Side-chain substitutions in an antibody Fv modelled against an archaeal sulfur carrier protein

The target is the molybdopterin synthase sulfur carrier subunit from a Euryarchaeota archaeon: MAHVKVLLFGPLAEAYGNSESIQEIEEGFNANQLLTKMGLSEWKKKGLRCAINQNFSNFDELLKEGDEVVFLTPVSGG

The starting Fv is: VH: EVQLVQSGAEVKKPGASVKVSCKASGYSSTMLYAYWVRQAPGQGLEWIGEIDSEDGSTNFNEKFKSRATLTVDTSTSTAYLELSSLRSEDTAVYYCARGLWFAYWGQGTLVTVSS VL: DIQMTQSPSSLSASVGDRVTITCKASQNVYKLLAWFQQKPGKAPKGLIYSASRLQSGVPSRFSGSGSGTDFTLTISSLQPEDFATYYCQQIYSITWTFGQGTKVEIK

Predicted structure:
């Protein structure tokens, strides 16, 4: 098992119930699987962005012990 | 370590165009969004726009939307800003940036627009 | 666009002083706020992300606080290398607006 820190903001944090959490995940999890575990996968339809250790990443990127994962939905100006 | 290296300084006349490049290298060179920011002499930071390097979609500060073009060459990990119809008030240092918190910055490219 | 207003626009301080800079957003940006340091002729450098989290390698004398619309950057004991211009930036809404900057000068 690996542990990752997850940061959420705004409506996403409200939907989850916490803006910060530590998630215990199976080895080889990617960001998609983490999102599903957290009950947030429907947010992908709303322009969700994922960053791992401050780097924007696609959702297929594998997670490892100690990663900091951010999910957020920037408000579009365009 | 991620590095962003920009093209060299440019001197342009009013009405011309300039194209600034920003090459990413290092472990995280596959970062999805490239940001462009400028800073006029003695002034603050002004966001120009961004490009998603995977699908080419863009968002712009409305001030620049009609004159700015953003592109990415994924084979060379290089982002480009082209600004057309230059005016003297476009004299600035142009920066590229990447990462969620704008964590990575290029060294800046001075563009001087003078008659 | 979300306006970000910093206070003060400039200040003079001595080595060892406690320095406080504020940043006010025109609407709720939650904790989607970053602070940057910029020295003359150099690109901005990240100091604080997510309102209060230190970027890697940033000295612990730097701290950030706040959420919503009111944010503070504090330097607990100013050092010679801290004389610079500081910017806040909201990361909640495109166009990712910066504050106008706060110049910290040697007294």

Numbering is sequential along each chain, and antibody residues are marked VH or VL. All structures and effects come from computational prediction of the interface, and none is measured.

In the starting model, VH covers target R49 and the loop from Q54 to N58, and VH E50 forms a salt bridge with R49. VL meets target L7, F9, G10, E20 and E68, and its CDR-L3 lies along P74 and V75 near the target's C terminus. Each design is made from, and compared with, the best design so far.

The first design is VH W101->N + VL Q55->H. The tryptophan, in CDR-H3, packs against target F9 and Q54, and the glutamine, in CDR-L2, hydrogen bonds to target Q54. The pair is strongly disfavored by the calculation, which yields no reliable complex. A small polar asparagine would cover F9 poorly, and histidine may not reproduce the hydrogen bond, but the two effects cannot be separated.

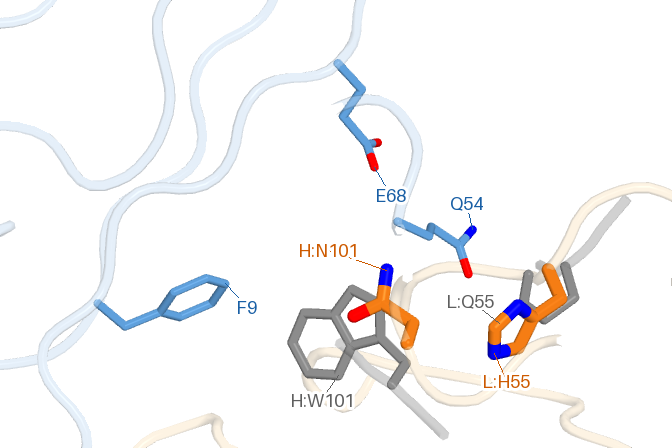
VH W101->N + VL Q55->H is laid onto the earlier pose near target F9, Q54 and E68, with old side chains gray, new ones orange and target residues blue. In every panel, a dashed line is a polar contact in that particular model; the description keeps to bonds found in a majority of the models.

VH L100->Y changes a CDR-H3 leucine that rests against target A51, F56, V70 and L72 while its backbone hydrogen bonds to that of Q54. Predicted binding is greatly reduced, and the placement of the Fv becomes uncertain. This hydrophobic recess probably lacks room for a rigid ring with a polar tip.

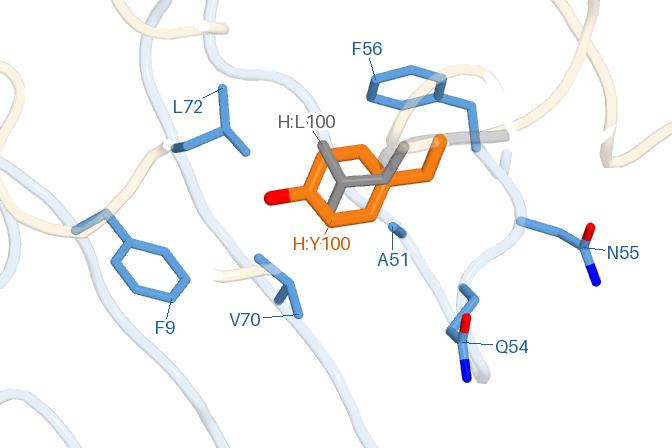
VH L100->Y is shown with target A51, Q54, F56, V70 and L72.

VH G99->L + VL Q55->H replaces a CDR-H3 glycine that only grazes target Q54 and F56, along with the glutamine that bonds to Q54. This design comes out far behind in the prediction, with no dependable binding mode. Leucine may crowd the target loop, although the histidine could also contribute.

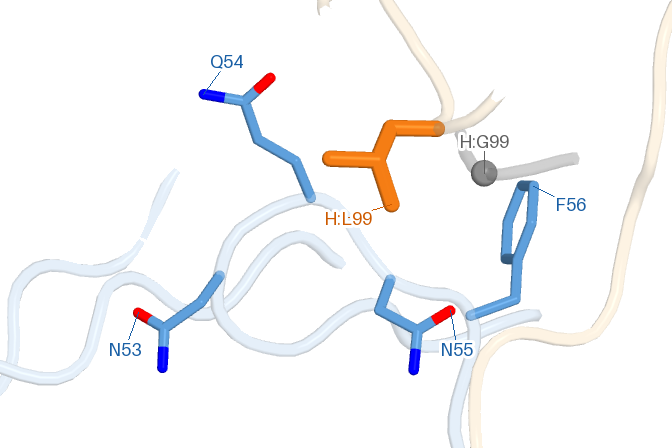
VH G99->L is shown beside target N53, Q54, N55 and F56.

VH L100->A returns to the leucine that contacts target A51, F56, V70 and L72. Predicted binding is improved, and the substitution is carried forward. Alanine gives up A51, V70 and L72 but keeps the backbone hydrogen bond to Q54 and packs against Q54 and F56. Together with the tyrosine result, this suggests a tight space where a small residue lets the backbones pair more comfortably.

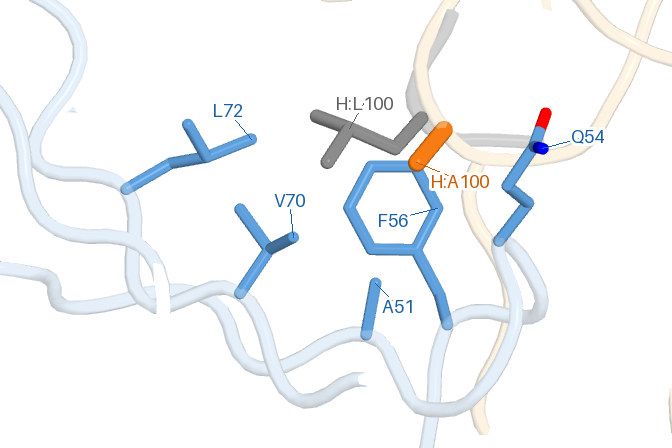
VH L100->A is shown with target A51, Q54, F56, V70 and L72.

VH M31->Y alters a CDR-H1 methionine in marginal contact with target F56. The calculation strongly disfavors it and settles on no clear arrangement of the complex. So light a contact does not explain so large a loss.

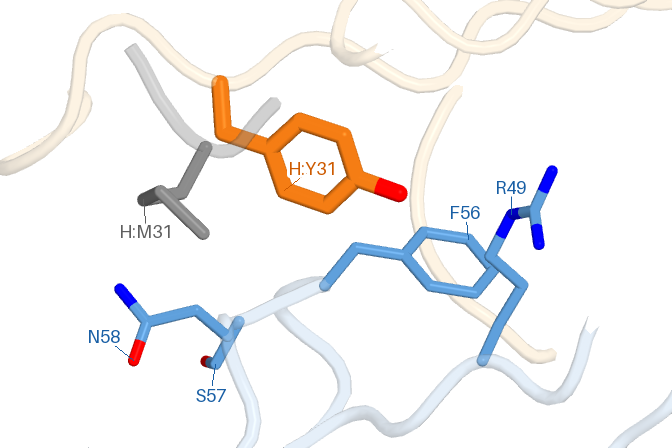
VH M31->Y is shown near target R49, F56, S57 and N58.

VL R53->K changes a CDR-L2 arginine that lies against target L7 and forms a salt bridge with E20, close to the like charge of K5. Predicted binding is sharply reduced, and no trustworthy pose remains. Because lysine keeps the positive charge, the site probably depends on the reach of arginine or on its flat guanidinium group.

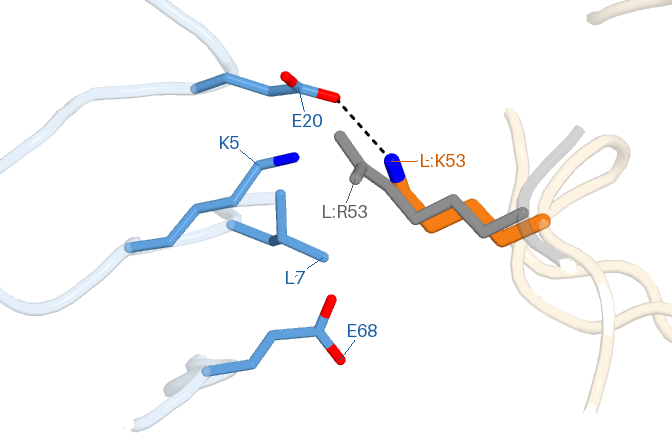
VL R53->K is shown with target K5, L7, E20 and E68.

VL W96->F exchanges the CDR-L3 tryptophan that packs on target P74. The design comes out ahead in the prediction and becomes the best design so far. Phenylalanine retains the P74 contact. Aromatic faces pack well against proline, and the smaller ring may fit more easily, though the contacts themselves do not account for the gain.

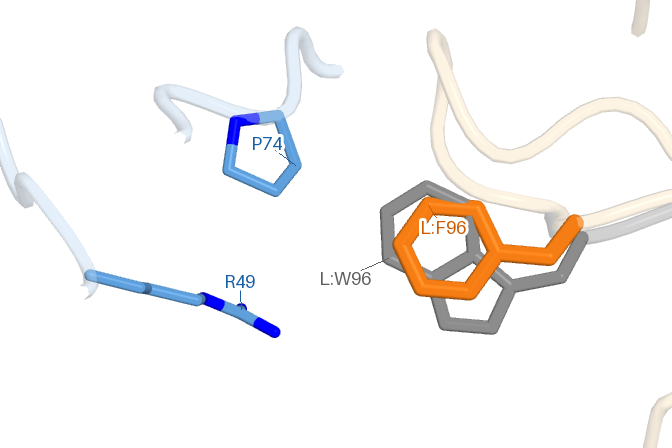
VL W96->F is shown with target R49 and P74.

VL R53->E + VL Y92->P replaces the arginine paired with target E20 and a CDR-L3 tyrosine that packs on target V75 and hydrogen bonds to it backbone to backbone. The combination is heavily disfavored by the calculation, leaving the complex poorly defined. Glutamate would face a like charge at E20, and proline could distort the backbone that meets V75. Either might be responsible.

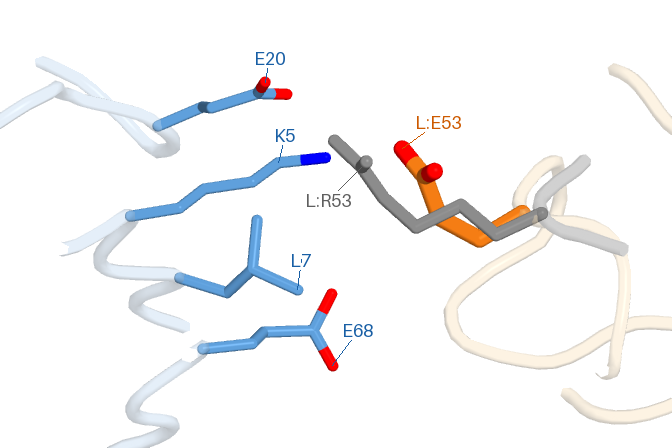
VL R53->E is shown with target K5, L7, E20 and E68.

VH S29->G + VH W101->F changes a CDR-H1 serine that brushes target E61 and the tryptophan against target F9 and Q54. Predicted binding is improved, and both substitutions are retained. The glycine stays at the fringe near E61, while the phenylalanine keeps F9 and releases Q54. CDR-H1 engages more closely: VH T30 gains a hydrogen bond to target N58, VH M31 packs on N55, and VH L32 forms a backbone hydrogen bond with F56. VH Y104 loses its hold on N55. A more flexible loop, a smaller ring or both may allow this shift.

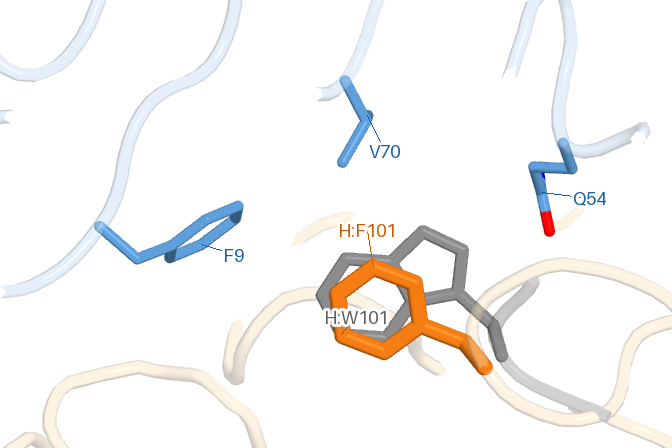
VH W101->F is shown with target F9, Q54 and V70.

VH M31->Y is now made in this background, where the methionine packs on target N55. It comes out far behind in the prediction. The tyrosine lies against target F56, S57 and N58, while neighboring VH L32 loses its backbone bond to F56 and its packing on F56 and S57. The ring appears to displace a useful neighbor, which might also explain the earlier result at this position.

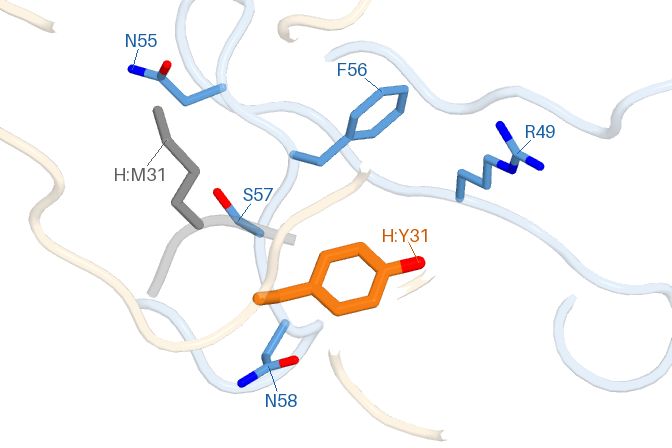
VH M31->Y is shown with target R49, N55, F56, S57 and N58.

VH G99->L, on its own, replaces the glycine that skims target Q54 and F56. Predicted binding is greatly reduced, with no credible docking of the Fv. The leucine is thus enough to cause a large loss in this background, probably because the close approach of CDR-H3 leaves little space for a side chain.

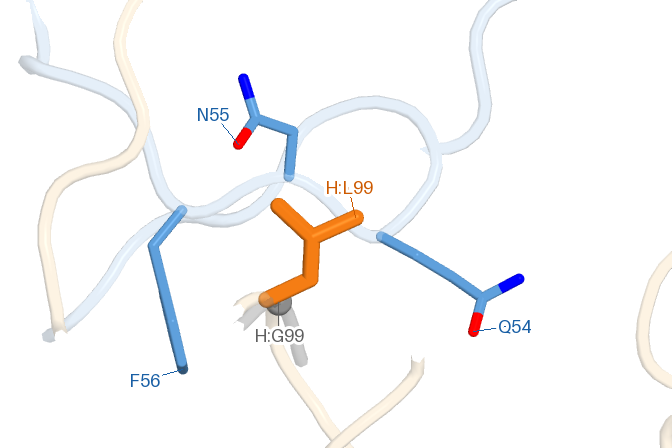
VH G99->L is shown beside target Q54, N55 and F56.

VH Y35->N changes a CDR-H1 tyrosine that packs on target F56. Predicted binding is essentially unchanged, and the tyrosine stays. Asparagine makes no persistent contact with the target, so this ring seems dispensable, perhaps because VH L32, Y33 and A100 also cover F56.

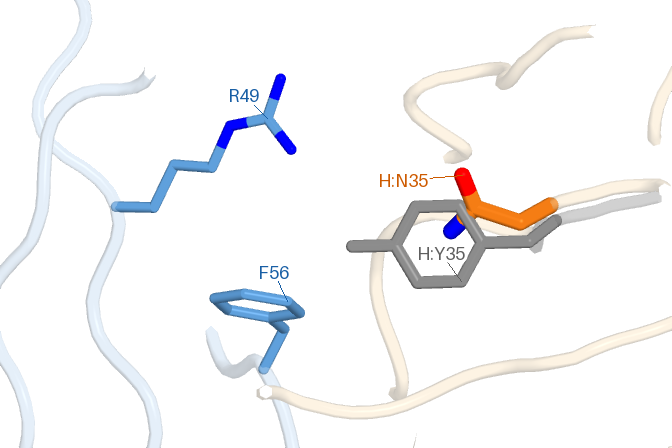
VH Y35->N is shown with target R49 and F56.

VL S93->W replaces a CDR-L3 serine that hydrogen bonds to the backbone of target V75. The design comes out about level in the prediction and is not adopted. Tryptophan packs on V75, as does the adjacent VL I94, so added hydrophobic contact may roughly offset the lost hydrogen bond.

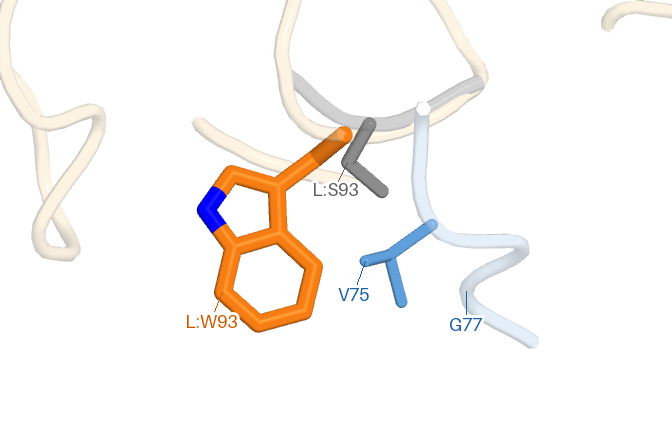
VL S93->W is shown with target V75 and G77.

VH G99->N puts a polar residue in place of the glycine beside target Q54 and F56. It is strongly disfavored by the calculation, and the binding mode is unresolved. That both asparagine and leucine fare badly points to a need for glycine's small size or backbone freedom, whatever the polarity of the replacement.

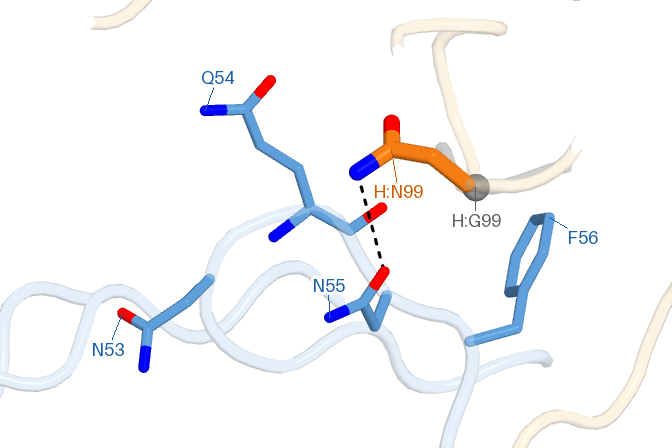
VH G99->N is shown beside target N53, Q54, N55 and F56.

VL Y30->P changes a CDR-L1 tyrosine lying over target G10 and P11. Predicted binding is reduced. Proline still touches G10 but no longer reaches P11, and across the interface VH L32 loses contact with target N58. The broad aromatic ring probably covers this glycine-proline surface better.

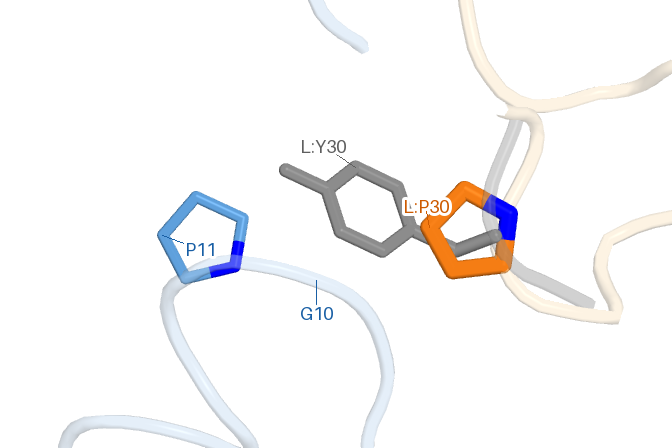
VL Y30->P is shown with target G10 and P11.

VL S50->F alters a CDR-L2 serine that sits against target F9. This design comes out behind in the prediction. The new ring packs on target L7 and E20 instead, VL K31 gains a salt bridge with E20, and VL Y92 meets F9. However, VH T30 loses its hydrogen bond to target N58, and VH L32 loses its backbone bond to F56 and its contact with N58. The added bulk may tilt the Fv, gaining on the VL side at a greater cost to CDR-H1.

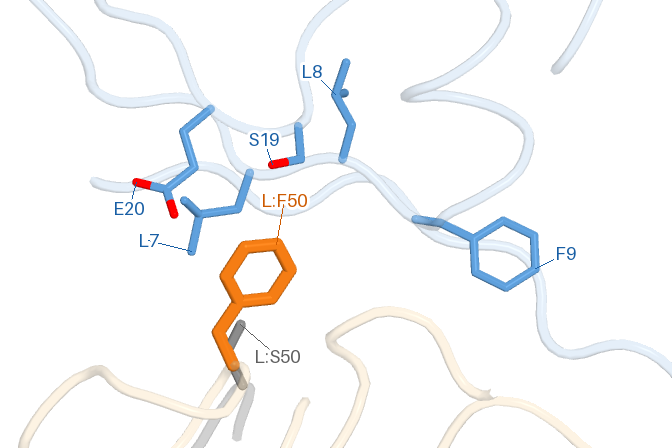
VL S50->F is shown with target L7, L8, F9, S19 and E20.

The best design overall carries VH S29->G + VH L100->A + VH W101->F + VL W96->F. It comes out far ahead of the starting Fv in the prediction, and its interface is modelled with confidence. Its sequence is: VH: EVQLVQSGAEVKKPGASVKVSCKASGYSGTMLYAYWVRQAPGQGLEWIGEIDSEDGSTNFNEKFKSRATLTVDTSTSTAYLELSSLRSEDTAVYYCARGAFFAYWGQGTLVTVSS VL: DIQMTQSPSSLSASVGDRVTITCKASQNVYKLLAWFQQKPGKAPKGLIYSASRLQSGVPSRFSGSGSGTDFTLTISSLQPEDFATYYCQQIYSITFTFGQGTKVEIK

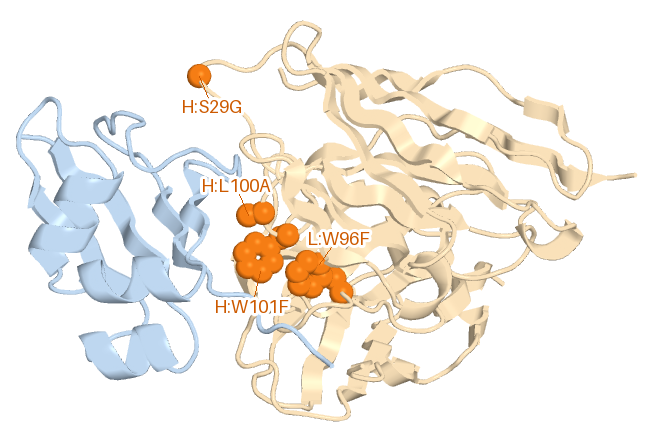
The final complex is shown with the target pale blue, the Fv pale orange and the side chains that differ from the start as orange spheres.

Against this target, the predictions favor close backbone pairing supported by side chains of modest size. VH L32 and A100 pair with target F56 and Q54, and VL Y92 and I94 pair with target V75. The approach to Q54 is best served by glycine at VH 99 and alanine at VH 100. Phenylalanine is preferred to tryptophan at VL 96, against target P74, and suits VH 101, against target F9, although that gain is seen only together with VH G29. The calculation also favors arginine at VL 53 for target L7 and E20, and tyrosine at VL 30 over target G10 and P11. The contacts of VH Y33 and E50 with target R49 are present in both the starting and final models but are untested, while VH 35 and VL 93 tolerate the replacements tried. The changes to avoid are added bulk at VH 31, 99 and 100 or VL 50, proline at VL 30 and even lysine at VL 53, especially where new contacts come at the expense of the hydrogen bonds between CDR-H1 and the target loop.